The target is a flavodoxin domain-containing protein from Eubacteriales.

Target sequence: MKTMILFGSTYGYTKECAIKLANELEGEVCLVNIGKGTIPALDSYDTILIGGSIYMGQIQKKIKEYCISNEAALKNKNLGFFISCGTPDNFDDNIINAFPEPLLKSALSIENFGGELRTDKMKLSHKLITNLMKKATAKENNPQTKPLPQNIEKMVQTIQSKCH

Starting nanobody, numbered sequentially along its chain: EVQLVESGGGVVQPGGSLRLSCAASGFTISDYIMFWYRQAAGIERELIARIRIGGGAEYVDSVKGRFTISRDNSENTMYLQMNSLRAEDTGLYYCAKLDPDIPWIGGNIWGQGTLVTVSS

This is the structural model for those sequences.
Amino acid sequence: MKTMILFGSTYGYTKECAIKLANELEGEVCLVNIGKGTIPALDSYDTILIGGSIYMGQIQKKIKEYCISNEAALKNKNLGFFISCGTPDNFDDNIINAFPEPLLKSALSIENFGGELRTDKMKLSHKLITNLMKKATAKENNPQTKPLPQNIEKMVQTIQSKCH
Amino acid sequence: EVQLVESGGGVVQPGGSLRLSCAASGFTISDYIMFWYRQAAGIERELIARIRIGGGAEYVDSVKGRFTISRDNSENTMYLQMNSLRAEDTGLYYCAKLDPDIPWIGGNIWGQGTLVTVSS
Repeated sequence: MKTMILFGSTYGYTKECAIKLANELEGEVCLVNIGKGTIPALDSYDTILIGGSIYMGQIQKKIKEYCISNEAALKNKNLGFFISCGTPDNFDDNIINAFPEPLLKSALSIENFGGELRTDKMKLSHKLITNLMKKATAKENNPQTKPLPQNIEKMVQTIQSKCH
Repeated sequence: EVQLVESGGGVVQPGGSLRLSCAASGFTISDYIMFWYRQAAGIERELIARIRIGGGAEYVDSVKGRFTISRDNSENTMYLQMNSLRAEDTGLYYCAKLDPDIPWIGGNIWGQGTLVTVSS
């Protein structure tokens, strides 16, 4: 199995999740930050996993544009999608807004990897902390944002069981 | 500056053993997924082994049971122990580091390779 993981990352959490995903998958893995460098041709990859971070309900523009531009080629692959969203439970809306419906219908796995605010908050700019606090105070009973590493493991298991 | 330097290649008889080394500088090897690739003449590089963050190893079927990937974090060095070598194991052996910010096959940082020749 030869896998490409293509991701966008604004604050580093999605990059950490993509590295963990690559670490858990069997076979050859190529890890591609869409904000950097050139994306390899799809021809030699069996499995394509695409994801990004959700900021204000939107995934990175480059991720969305890539999926649209390569829809036909991607439909022929073992396909998975992931998002990193640690704010209120808008998973379905965020997924539909992030990725073309035809690709979502053909995907083997679609997962939310959550968010991690505590460690990054202590080291991140004041602006990021202010935005997160602003969103938190909009709804008193919002669950704390937290990583969902079990969903990374779930994606790994789903992809490996269906690509054997 | 990130560097990988392979060593330990040489000429060996079929059935023999070699231990390859990949010395790393500019980063801590235990923090990254690391690979061994090999390239026979006229063929694309092929993955043969990987070592996970946390130490788990995976091998292609052609080398399972004969090759062992490991690393020594105190020496910042990765190893490939190759036993029961066969003629088809002849090739240039590369180590690689997975870098998520540069999209190359199996990783973005490569060593220069070390040549292994298995001749009868």

All structures and binding outcomes described here are computed predictions, not experimental measurements.

## Design 1: I33A

The complex between the target and the I33A variant is predicted to be less tight than the starting complex. In the binder's CDR1, I33 rests against A22 and N23 of a target helix. With alanine, no reliable binding pose emerges, perhaps because a methyl group cannot cover this surface. I33 is retained.

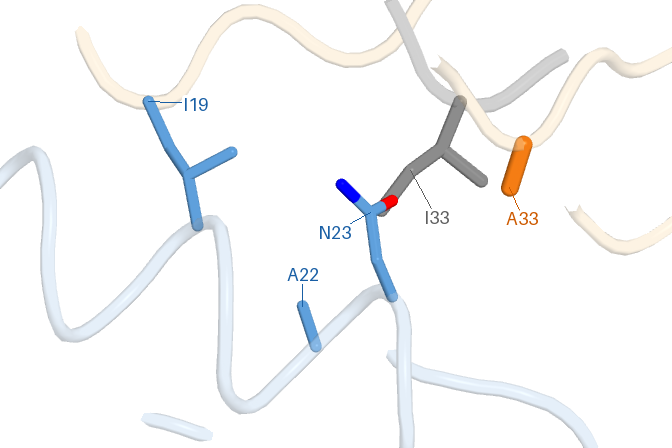
I33A is shown near target I19, A22 and N23, with the old side chain gray, the new one orange and target residues blue. Throughout, dashed lines are the polar contacts of just the one model drawn; only those that persist from model to model count as bonds in the text.

## Design 2: I105P

When I105P is applied, binding to the target should strengthen. Neither residue at this CDR3 position touches the target consistently, but the neighbouring binder W104 now lies against target T38 and P40, while binder D101 loses its hydrogen bond to target N33. Proline restricts the backbone and may help indirectly by shaping the loop. This becomes the best design so far.

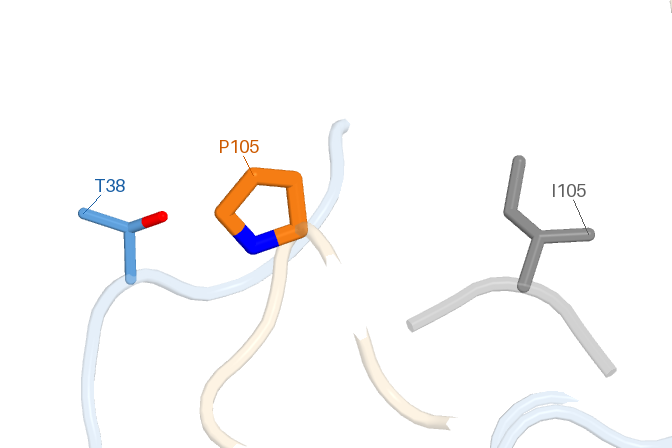
I105P is shown near target T38, with the old binder superimposed on the new pose.

## Design 3: I53N

The I53N variant is likely to bind far less avidly than the best design so far. In CDR2, I53 lies against target N23 and hydrogen-bonds to it through the binder backbone. Asparagine could in principle keep that bond, yet the variant cannot be placed with confidence, suggesting that the nonpolar side chain matters. I53 stays.

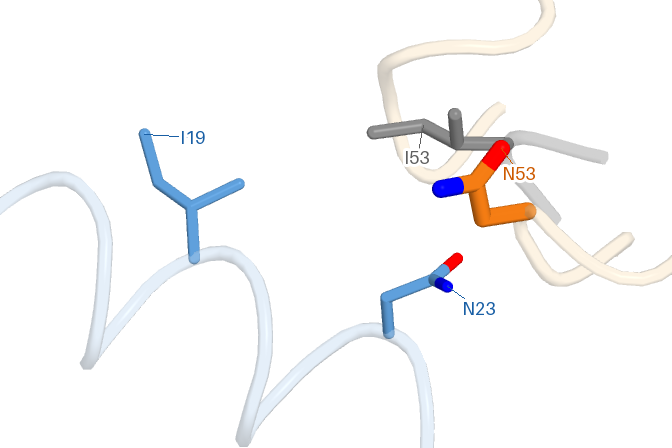
I53N is shown beside target I19 and N23.

## Design 4: R50N

The replacement R50N brings a large decline in predicted binding. R50, in CDR2, hydrogen-bonds to the backbone of target A22, N23 and L25, where the helix gives way to a loop. Arginine suits the carbonyl groups exposed at a helix end. Asparagine is probably too short to reach them, and the variant, which lacks a dependable pose, is set aside.

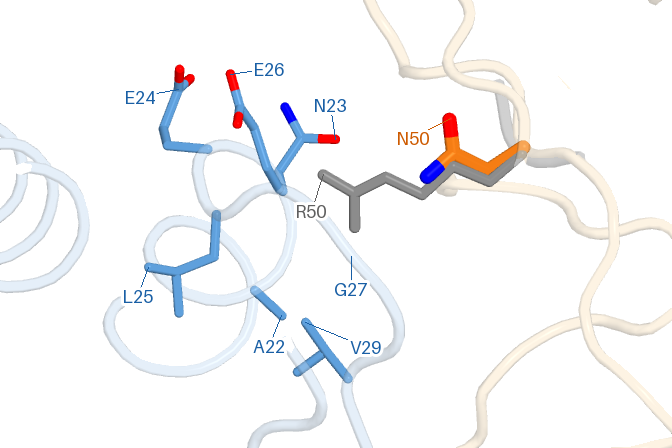
R50N is superimposed on the earlier pose, beside target A22 to G27 and V29.

## Design 5: I33T

The modelled complex with the I33T variant is much less tight than that of the best design so far. The packing of binder I33 against target A22 and N23 gives way to an uncertain pose. Threonine shares isoleucine's branching but is smaller and polar, so branching alone seems insufficient. The replacement is dropped.

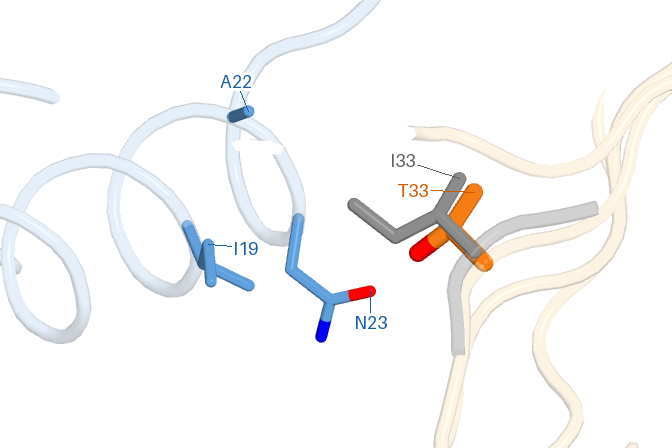
I33T is overlaid on the earlier pose, near target I19, A22 and N23.

## Design 6: I33M

With I33M, binding should weaken. Methionine still meets target A22 and N23, but hydrogen bonds are lost between the backbone of binder D31 and target H126, and between binder R50 and the backbone of target A22. Taken with alanine and threonine, this suggests that both the shape and the nonpolar bulk of isoleucine count, and I33 remains.

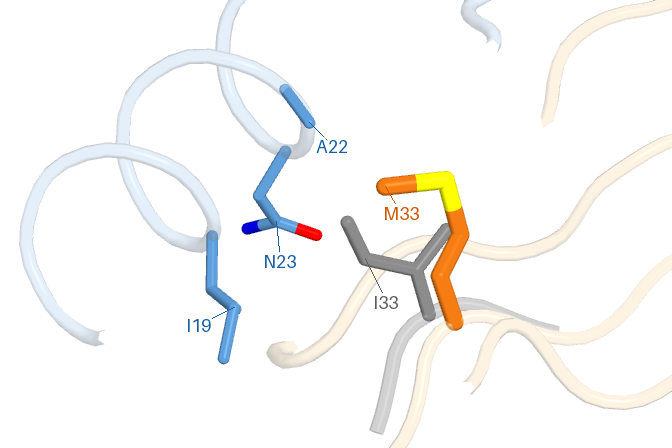
I33M is shown with target I19, A22 and N23.

## Design 7: R52Y

The R52Y variant is expected to bind much less avidly than the best design so far. In CDR2, R52 leans on target N23 and hydrogen-bonds to its backbone. Tyrosine yields no convincing pose, plausibly because a rigid ring cannot position a hydrogen-bond donor as flexible arginine does. R52 is kept.

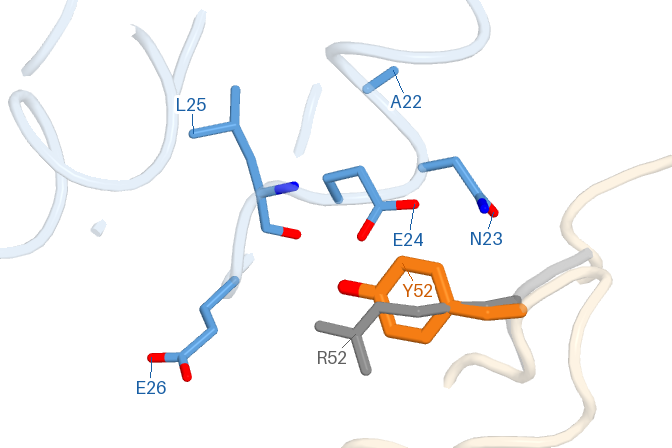
R52Y is superimposed on the earlier pose, alongside target A22 to E26.

## Design 8: P105V

The binder receives P105V, and the computed outcome is a steep decline in binding. Binder P105 has no persistent target contact, so lost side-chain contacts do not explain why valine leaves the pose unresolved. Proline's advantage over both valine and isoleucine fits a role in loop conformation, and it is retained.

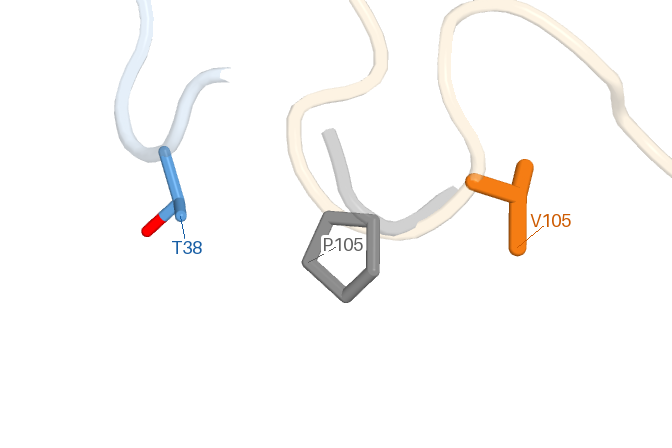
P105V is shown near target T38.

## Design 9: D101G

The D101G variant is predicted to form a far weaker complex than the best design so far. In CDR3, D101 makes a salt bridge with K15 of the target helix. Glycine removes the charge and adds backbone freedom, either of which could explain the absence of a reliable pose. D101 stays.

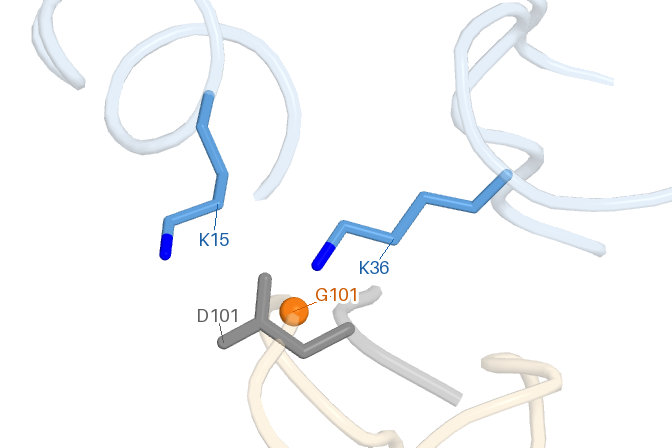
D101G is overlaid on the earlier pose, near target K15 and K36.

## Design 10: R50T

Once R50T is introduced, binding should weaken sharply. Binder R50 hydrogen-bonds to the target backbone at A22, N23 and L25, whereas the threonine variant has no well-defined placement. As with asparagine, a short polar side chain appears unable to stand in for arginine, which is kept.

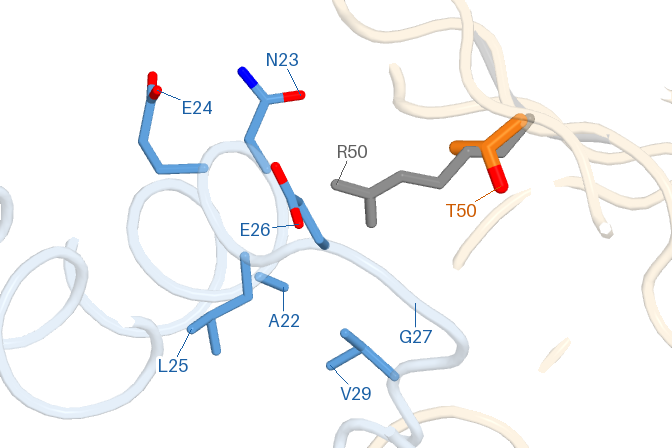
R50T is superimposed on the earlier pose, beside target A22 to G27 and V29.

## Design 11: L98F

The L98F variant is likely to bind far less avidly than the best design so far. L98, in CDR3, makes a hydrophobic contact with L31 on a target strand. Phenylalanine is also hydrophobic but gives no trustworthy pose, so its broad, rigid ring may not fit the space. The replacement is not carried forward.

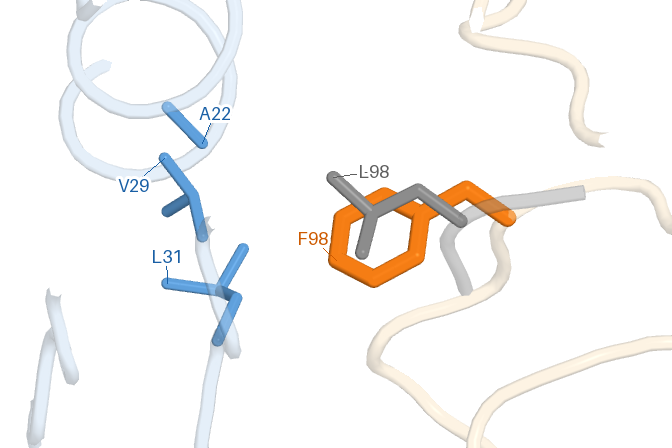
L98F is shown with target A22, V29 and L31.

## Design 12: W104T

The replacement W104T brings a large improvement in predicted binding. Binder W104 lies against target C30, T38 and P40, whereas threonine only grazes T38. Elsewhere, binder P100 gains contact with target V32 and a backbone-to-backbone hydrogen bond with target N33, and binder D101 regains its bond to N33.

Binder E58 also no longer sits close to the like-charged target E26, although binder D31 loses its bond to target H126 and binder P100 its contact with target K15. Removing the bulky indole may let CDR3 settle better along the target strand. This becomes the best design so far.

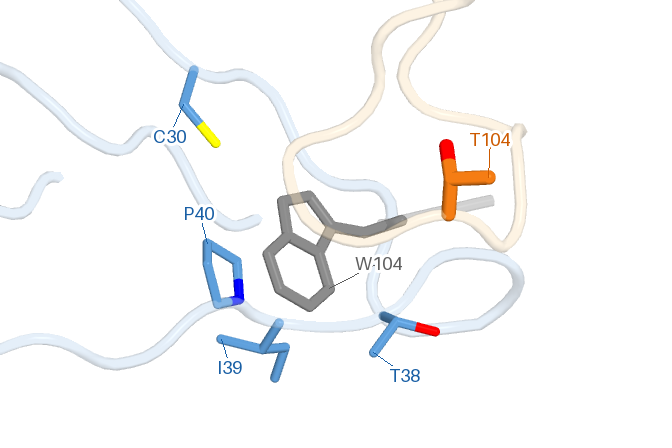
W104T is shown beside target C30, T38, I39 and P40.

## Design 13: G106Y

The modelled complex with the G106Y variant is far less tight than that of the best design so far. Binder G106 lightly brushes target C30, L31, V32, T38 and P40, while tyrosine makes no lasting contact. Binder P100 exchanges its contact with target V32 and backbone bond to N33 for packing against target K15 and I19. Binder D101 stops resting on target K36, and binder E58 again approaches target E26. The large ring probably displaces the loop, and G106 is retained.

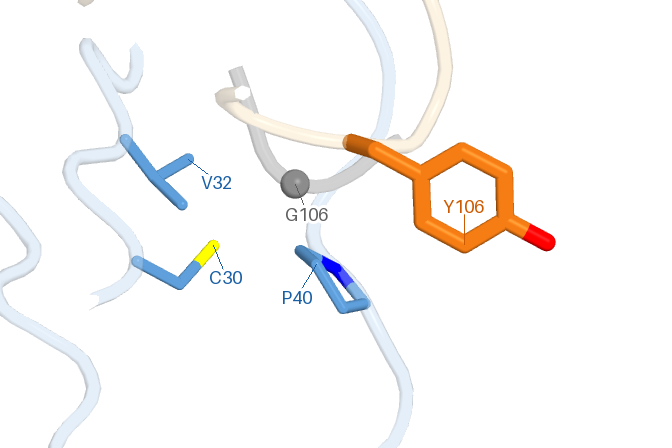
G106Y is shown near target C30, V32 and P40.

## Design 14: L98M

When L98M is applied, binding should strengthen. Binder M98 preserves leucine's contact with target L31 and also reaches target A22. Its flexible, unbranched side chain may span strand and helix in a way that neither leucine nor phenylalanine can. The replacement is carried forward.

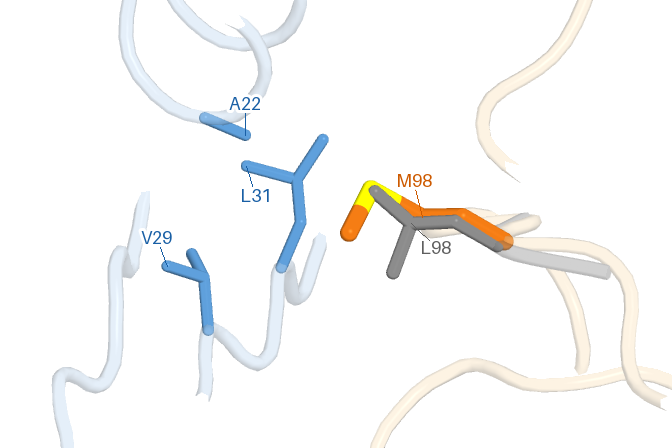
L98M is shown with target A22, V29 and L31.

## Design 15: R50L

The R50L variant is expected to bind much less avidly than the best design so far. Binder R50 here hydrogen-bonds to the backbone of target A22 and L25. Leucine's side chain cannot do so, and no credible pose results. Nonpolar bulk seems no more able to replace arginine than short polar groups are, so R50 remains.

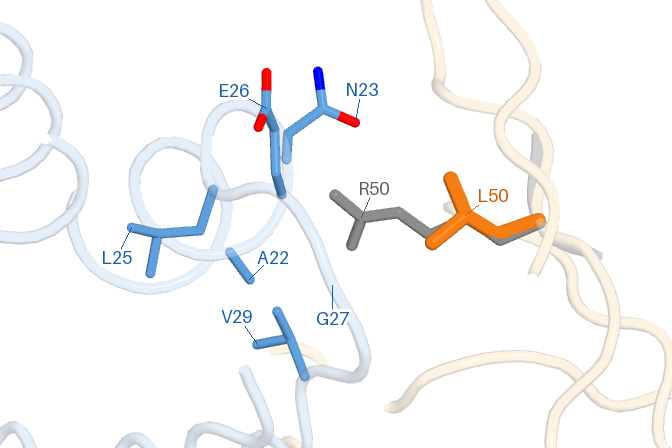
R50L is overlaid on the earlier pose, near target A22, N23, L25 to G27 and V29.

## The final design and the target's preferences

The best design overall combines I105P, W104T and L98M, and is predicted to bind far better than the starting nanobody, with a confidently modelled interface.

Final sequence: EVQLVESGGGVVQPGGSLRLSCAASGFTISDYIMFWYRQAAGIERELIARIRIGGGAEYVDSVKGRFTISRDNSENTMYLQMNSLRAEDTGLYYCAKMDPDIPTPGGNIWGQGTLVTVSS

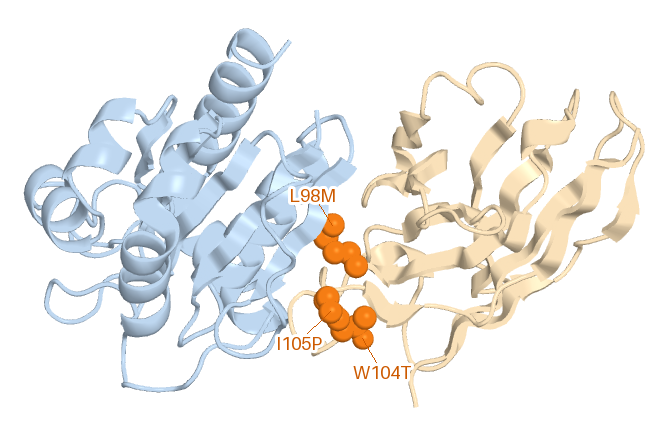
The final complex is shown with the target pale blue, the binder pale orange and side chains that differ from the start as orange spheres.

Around the end of the target helix, from A22 to L25, the predictions favor arginines at binder positions 50 and 52 to donate hydrogen bonds to the backbone, and isoleucines at 33 and 53 for nonpolar packing. Nearby, binder L47 meets target E28, and binder E58 meets target E26 and G27, although neither position is varied.

In CDR3, they favor a flexible hydrophobic residue at 98, bridging target A22 and L31, and an acidic residue at 101, pairing with target K15 and K36. Binder P100, also unvaried, rests on target F7, L31 and V32 and bonds to the backbone of N33. A compact stretch of threonine, proline and glycine is preferred at binder positions 104 to 106. In the final model, target T38 touches binder P105 and hydrogen-bonds to the backbone of binder P103 and G106.

The predictions disfavor aromatic side chains at binder positions 52, 98, 104 and 106, shorter residues at 50, and glycine at 101. They likewise argue against giving up the isoleucines at 33 and 53 or the proline at 105.